The target, an angio-associated migratory cell-like protein from Fungi incertae sedis: MPLAATGSVDGSIAIWDVSTLRLRHAVSHDDAVTKLQWHANTPLFTSVSADRTVRCWDGRTGAMRLQRSGHQDTILDLAVSRDGTRIVTASDDGTCLVFKGVEP
The binder we begin with, a 79-residue minibinder: MKKIKFKAGRNLEKIETLVALLLLPDDVEGERIIFNPDPDSISEDGKIIDVAVILPKRKKIIYITIFIEDDGTVTVEEL

The two are predicted to dock like this:
Amino acid sequence: MPLAATGSVDGSIAIWDVSTLRLRHAVSHDDAVTKLQWHANTPLFTSVSADRTVRCWDGRTGAMRLQRSGHQDTILDLAVSRDGTRIVTASDDGTCLVFKGVEP
Amino acid sequence: MKKIKFKAGRNLEKIETLVALLLLPDDVEGERIIFNPDPDSISEDGKIIDVAVILPKRKKIIYITIFIEDDGTVTVEEL
């Protein structure tokens, strides 16, 4: 899957075709994107943000597959299990949350 | 009994997310996990830290020790 994703301090996420260097999709958070991770062997990636949400995206279509909230401050990091079934986030609110992942 | 190893350096948020992902039980979904380091356990170089991992929904505390090596390798052992 020759896709890449880039997140920005303005909340924008660009999804690129690596082979052509063309922008395929533009999606967003409502504040700075702090971390982004592709789910292994899938076209899905998850992003976290200062907007305190976790969003999972389909890189082929730009569709949002999941949005979760619950953190009370900026989300600073995330980890996605190898099989994509579990997403863990760490926030400036001093806690981690664990979410069920998305079927590819 | 459980032991995991990964690269994270001193990035506490990454250590916490990976501990929660790799070491904690499969059934922690939906739980607000609290990492409570013991300040008296922190070695002088900050590379060895005892942490109580609090699972309030399950009313359980898991005790771990975090070892951080110079190359950024982190080892976590459940006590």

Where does the binder sit? On the target, it covers a run of strands, L76 to V80, R86 to A90 and G94 to V98, with K100 and the loop residues G70, H71, S81 and D93 at the edges. This surface is largely nonpolar, with charges at D77, R86, D93 and K100. The binder meets it with one face of helix 1, the loop after it, and strand 2. Nothing here was measured: both the structures and the verdicts come from a structure prediction model, by comparing how it rates each interface. Each round alters the parent sequence, meaning the best design so far.

We start on helix 1 with T17R + L21F: better, worse or a tie? Worse, and by a wide margin, the model predicts. In the parent sequence, T17 rests against the target's D77, L78, V88, T89 and A90, and L21 against A79, V80, S81, R86 and V88. The variant gets no trustworthy placement. Phenylalanine may be too large for leucine's spot, but the two substitutions cannot be separated. The parent sequence stays.

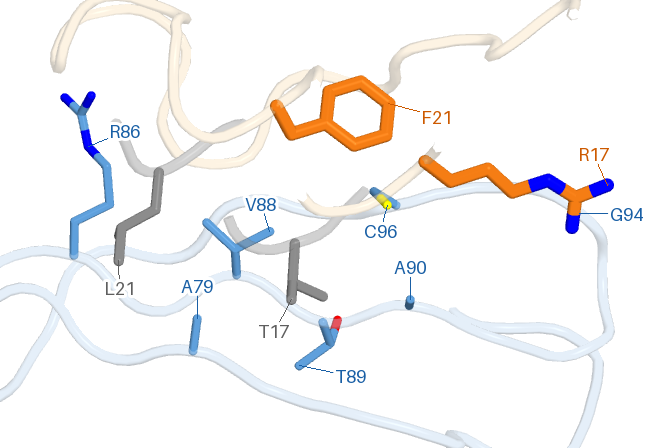
T17R and L21F, laid onto the earlier pose, with old side chains gray, new ones orange and target residues such as R86, V88 and A90 blue. Only one of the repeated predictions is pictured each time, with dashes for its possible hydrogen bonds; some don't hold up in repeat predictions, and the text doesn't count them.

Now the loop and strand 2: how would you characterise the binding of E31V + F35V? Severely impaired, by prediction. E31 only grazes the target's C96, L97 and V98, while F35 sits against C96. Neither new residue is placed with confidence. Valine offers less surface than phenylalanine, which may matter at 35, though the pair was tested together. Neither is kept.

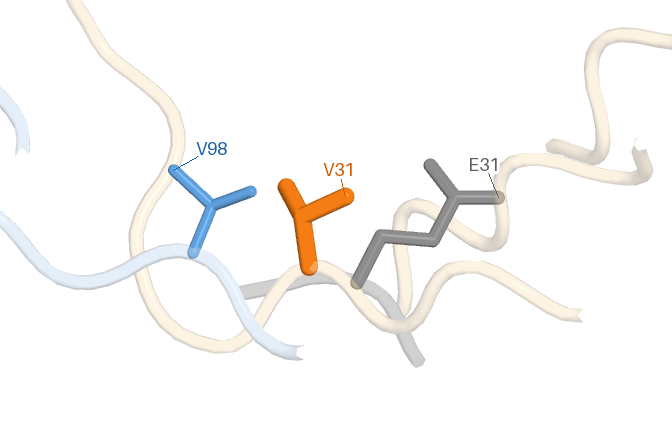
E31V in the binder's loop, with the target's V98.

Does T17K + E29D weaken or strengthen the binder's grip? Neither; the predicted grip is about the same. K17 gives up L78, V88, T89 and A90, but touches A79 and forms a salt bridge with D77, while coming near the like-charged K35. D29 keeps E29's side-chain hydrogen bond to the backbone of K100 and adds a salt bridge with R68. E13 loses its contacts with L76 and A90. Perhaps the new charge pairs offset the lost packing. The parent sequence is unchanged.

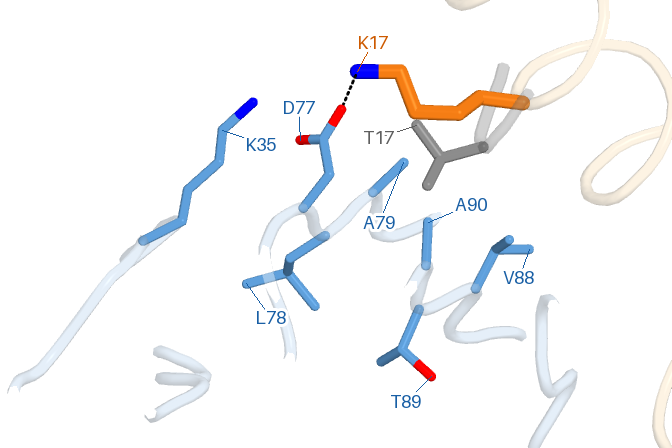
T17K on helix 1, near the target's K35, D77, A79 and V88.

Does E13D + L21R undermine what the parent sequence already does well? Yes, badly, according to the model. E13 had rested on L76 and A90, and L21 on its mostly nonpolar patch beside R86. No dependable pose emerges for the variant. Arginine probably suits that patch poorly, being charged and close to the target's own R86, but E13D came along too. Both are dropped.

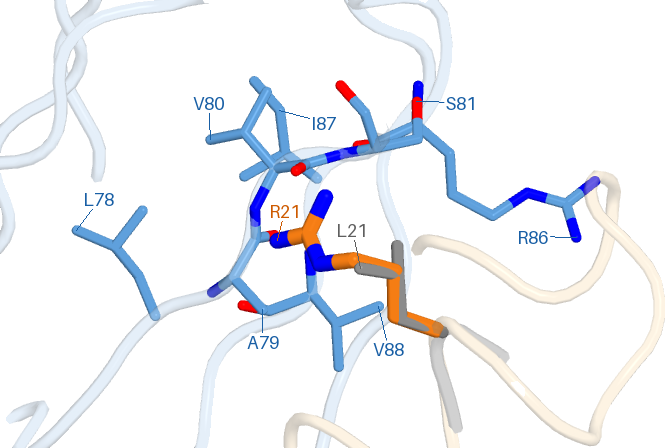
L21R laid onto the earlier pose, among the target's A79, V80, R86 and V88.

Would E16I, alone this time, bind more tightly than the parent sequence? No, less tightly, the model expects. E16 lies on helix 1 and merely brushes the target's A90 and C96, and I16 has no reliable placement. The result belongs to this substitution, yet such faint contacts do not explain it. E16 remains.

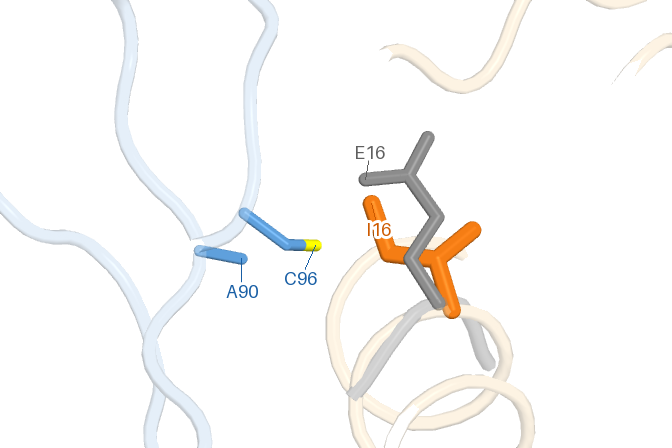
E16I on helix 1, with the target's A90 and C96.

A colleague thinks that E31L, also on its own, binds more poorly than the parent sequence. Is that true? Yes, and much more poorly, if the prediction holds. E31 makes only glancing contact with C96, L97 and V98, so there was little to lose at the interface, and L31 cannot be placed with confidence. The contacts leave this large drop unexplained. E31 stays.

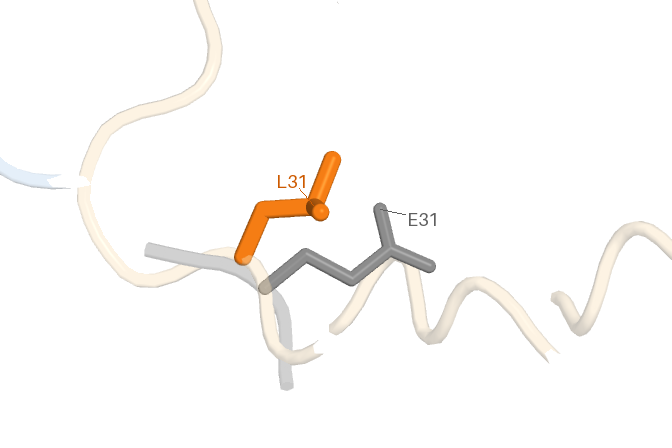
E31L in the loop, where no target residue lies close enough to be drawn.

What tag would you give L18F + I34V: better, worse or a tie? A tie, as predicted. On helix 1, F18 grazes A79 just as L18 did. On strand 2, V34 brushes G94 and T95, where I34 brushed T95 alone. Elsewhere the backbone hydrogen bonds from K14 to D77 and from P25 to R86 disappear, as does L21's contact with V80. Both substitutions swap one nonpolar side chain for another at lightly used positions, which may be why little changes. The parent sequence carries on.

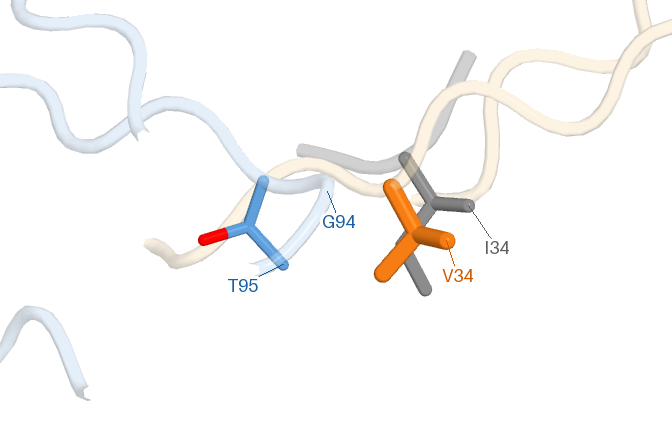
I34V on strand 2, with the target's G94 and T95.

How does V28E + R32F affect binding? It impairs it heavily, in the model's view. V28 rests on V98. R32, in the same loop, does more: its side chain hydrogen-bonds to the backbone of G70 and to T95, forms a salt bridge with D93, and lies along T95 and L97. The variant has no trustworthy pose. Phenylalanine carries no charge to pair with D93, a likely part of the cost, though V28E may share the blame. Neither goes forward.

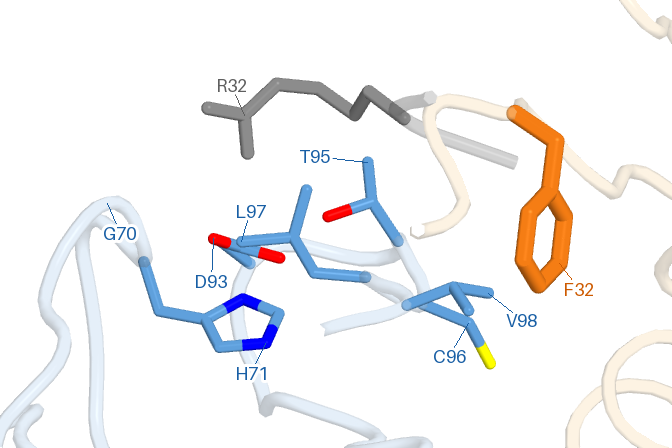
R32F laid onto the earlier pose, near the target's G70, D93, T95 and L97.

Would E31N + R32L strengthen the grip or weaken it? Weaken it, and greatly, by the model's reckoning. E31 had only its light touches on C96, L97 and V98, whereas R32 had its full set of polar contacts. Once more, no confident placement results. Leucine, like phenylalanine, cannot form the salt bridge with D93, but E31 changed as well. The loop keeps E31 and R32.

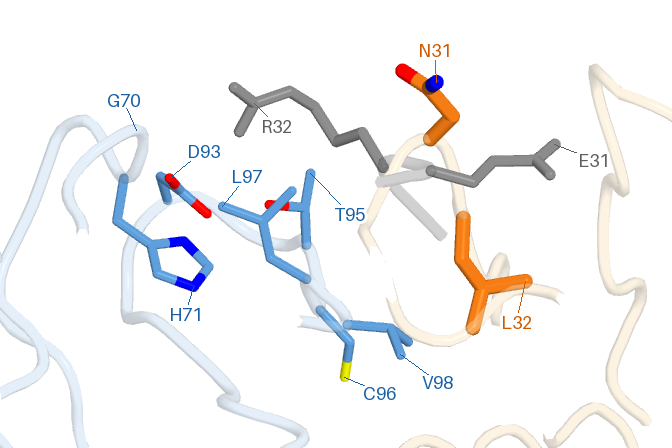
R32L and E31N laid onto the earlier pose, near the target's H71, D93, T95 and V98.

Does G30R + I33T build on the parent sequence or undermine it? It undermines it severely, the prediction says. G30 shares a backbone-to-backbone hydrogen bond with V98, and I33, at the start of strand 2, shares one with C96 while also lying against it. The variant's pose cannot be trusted. Arginine is far bulkier than glycine and threonine more polar than isoleucine; either could hurt, and this round cannot say which. Both are discarded.

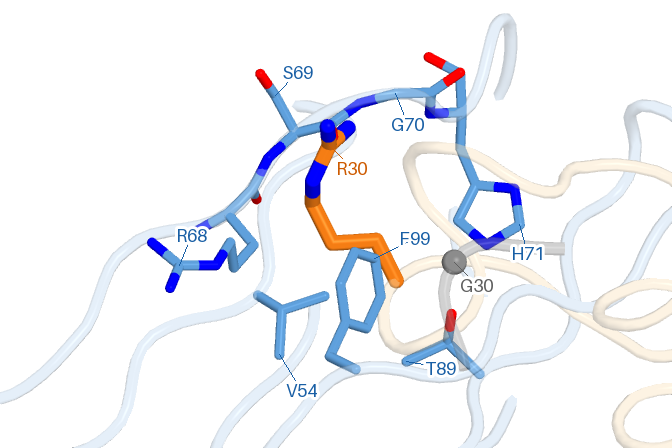
G30R laid onto the earlier pose, near the target's R68, G70, H71 and F99.

Does T17S + R32W hold the target more tightly than the parent sequence? No, far less tightly, the model predicts. T17 had its five neighbors from D77 to A90, and R32 its salt bridge and hydrogen bonds. Neither S17 nor W32 is placed reliably. Tryptophan brings bulk but no charge for D93, a plausible cost, with T17S as a second suspect. T17 and R32 stay.

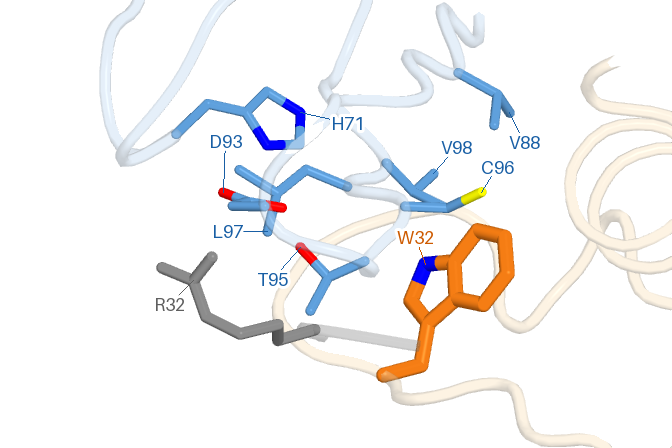
R32W laid onto the earlier pose, near the target's H71, D93, T95 and L97.

Is my colleague right that L18M + V28L binds more poorly? No; it is predicted to bind much more strongly. The contacts hardly announce it. M18 grazes A79 as before, and L28 touches V98 more lightly than V28 did. K14 and D26 now rest against D77 and R86, and L21 gains a backbone hydrogen bond to R86. In exchange, the backbone hydrogen bonds from K14 to D77 and from P25 to R86 go, along with T17's contact with D77. That trade does not explain so large a gain, nor which substitution matters. M18 and L28 both enter the parent sequence.

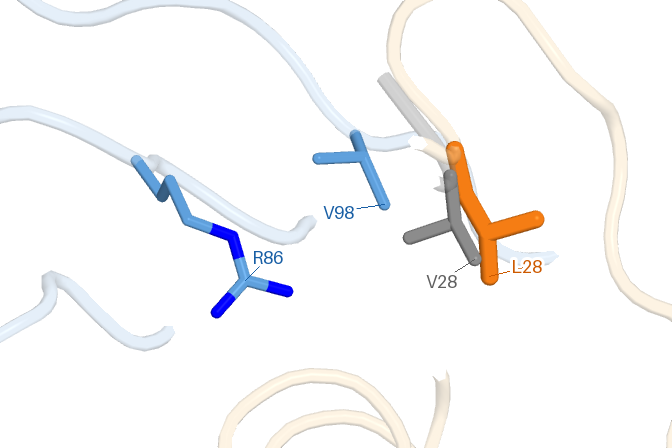
V28L in the loop, with the target's R86 and V98.

Near the start of helix 1, what about E13P + K14Y: better, worse or a tie? Better, by prediction. P13 keeps the contact with L76 but loses A90. K14 had a salt bridge with D77 and a side-chain hydrogen bond to the backbone of L78, but sat near the like-charged K35. Y14 still rests on D77 without those polar links, and N11 gains a hydrogen bond to D77. Relief from K35 may help, though P13 could contribute. Both are carried forward.

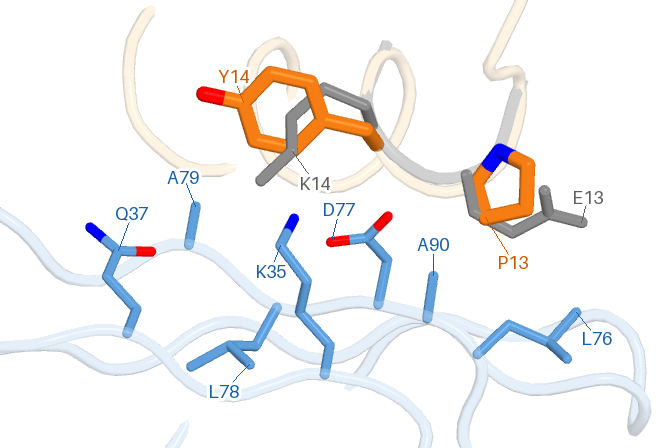
K14Y and E13P on helix 1, near the target's K35, L76, D77 and A90.

How would you characterise Y14K + E31D? As impaired binding, the model suggests. K14 returns to the neighborhood of K35, with a backbone hydrogen bond to D77. T17 touches D77 again and R32 hydrogen-bonds to T95, but N11 loses its hydrogen bond to D77. D31 grazes the same three residues as E31. Renewed repulsion from K35 is a fair guess, with E31D not excluded. Y14 and E31 remain.

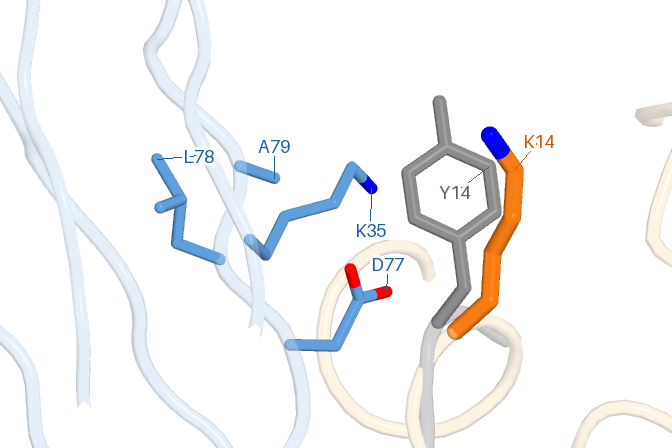
Y14K on helix 1, near the target's K35, D77, L78 and A79.

Does Y14R + F35Y tighten the grip or loosen it? It loosens it a great deal, as modelled. R14 touches L76 and D77 and makes a backbone hydrogen bond to D77, while Y35 still lies against C96. P13 moves from L76 to A79, E16 meets C96, and T17 gains a hydrogen bond to D77 but loses L78. N11's hydrogen bond to D77 is gone. These mixed changes do not account for the size of the drop. The parent sequence holds.

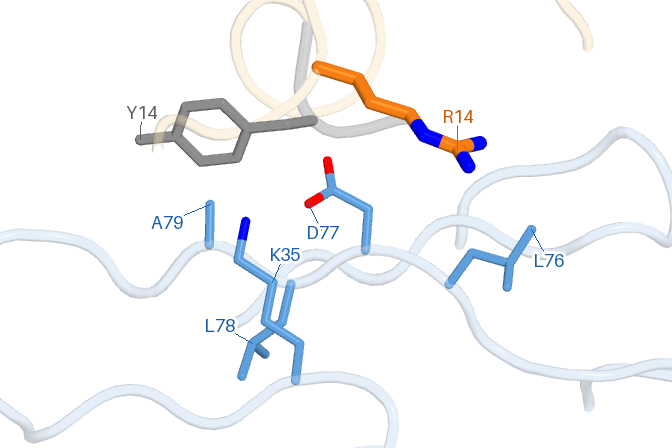
Y14R on helix 1, near the target's K35, L76, D77 and A79.

Does I33W + F35V, on strand 2, keep what the parent sequence does well? No, it is predicted to undermine it badly. I33 and F35 both lie against C96, and I33 also pairs with it through the backbone. The variant's placement is unreliable. Tryptophan may be too big at 33 and valine too small at 35, but the two arrive together. Neither is kept.

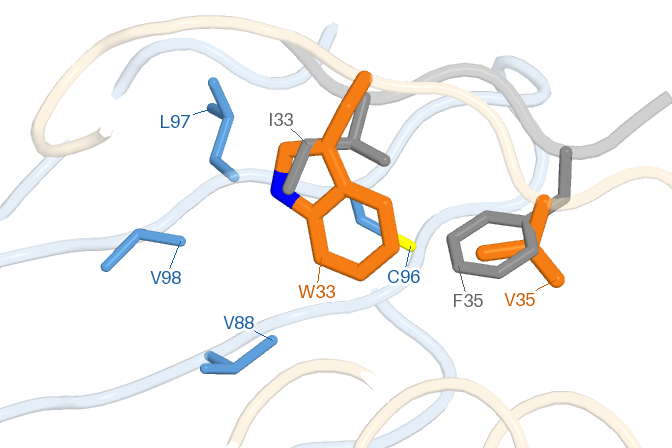
I33W and F35V on strand 2, near the target's V88, C96 and V98.

Could N11Y + I33V bind more tightly? No, far less tightly, in the model's estimate. N11, in the loop before helix 1, has its hydrogen bond to D77, and I33 its place on C96. Neither replacement is confidently posed. Valine is only slightly smaller than isoleucine, so the loss of N11 may weigh more, but that is a guess. Both originals stay.

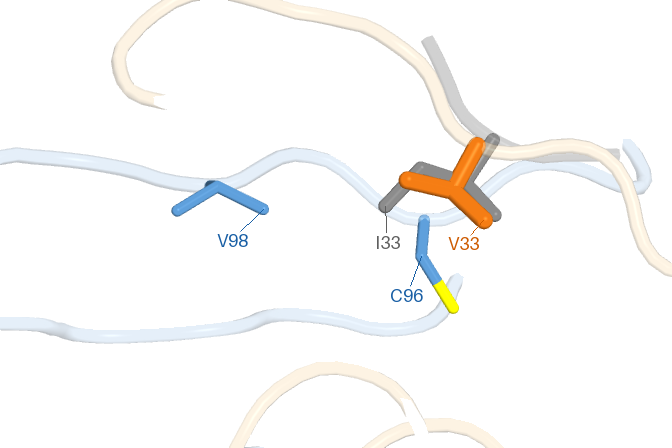
I33V on strand 2, with the target's C96 and V98.

Is it true, as my colleague believes, that A20V alone makes a poorer binder? No, the model predicts a stronger one. On helix 1, A20 rested on V88; V20 rests on V88 and C96. F35 also gains a backbone-to-backbone hydrogen bond with G94. The larger nonpolar side chain probably covers more of this nonpolar patch, and here the credit has one owner. V20 joins the parent sequence.

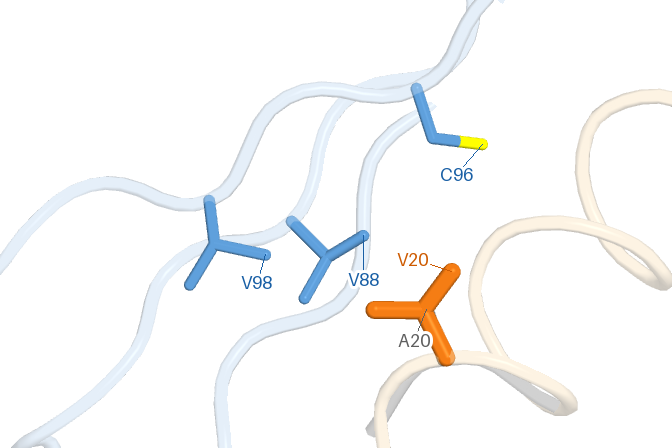
A20V on helix 1, near the target's V88, C96 and V98.

So which design is best overall? The one we now hold, carrying E13P, K14Y, L18M, A20V and V28L, and predicted to be much better than the starting binder: MKKIKFKAGRNLPYIETMVVLLLLPDDLEGERIIFNPDPDSISEDGKIIDVAVILPKRKKIIYITIFIEDDGTVTVEEL

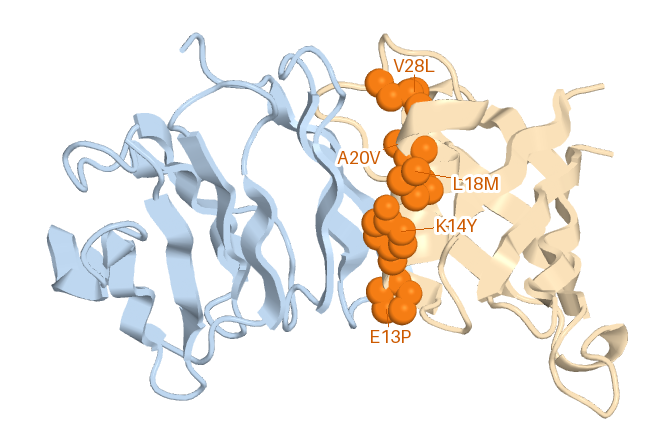
The whole complex, target pale blue and binder pale orange, with the side chains that differ from the start shown as orange spheres.

What, then, does this target want from a binder? The predictions favor a nonpolar helix face over A79, V88 and C96: leucine at 21, where phenylalanine and arginine both came with large losses, and valine at 20, the clearest gain because it was tested alone. Threonine at 17 serves well, though lysine kept pace alongside E29D. At the helix start, P13 and Y14 did well together beside L76 and D77, and both returns to a positive charge at 14, near K35, came with losses. N11 adds a hydrogen bond to D77.

In the loop, the predictions favor arginine at 32, facing D93; three uncharged replacements all went with large losses, each in company. Keep G30 and I33 for their backbone pairing with V98 and C96, and F35 against C96. Leave E16 and E31 alone: E16I and E31L failed singly, for reasons the contacts do not show. M18 and L28 are worth keeping as a pair, their separate shares unknown. Above all, avoid placing charge in the nonpolar patch, or trading away R32's charge. All of this is advice from a model, and whether any of these designs truly binds remains unknown.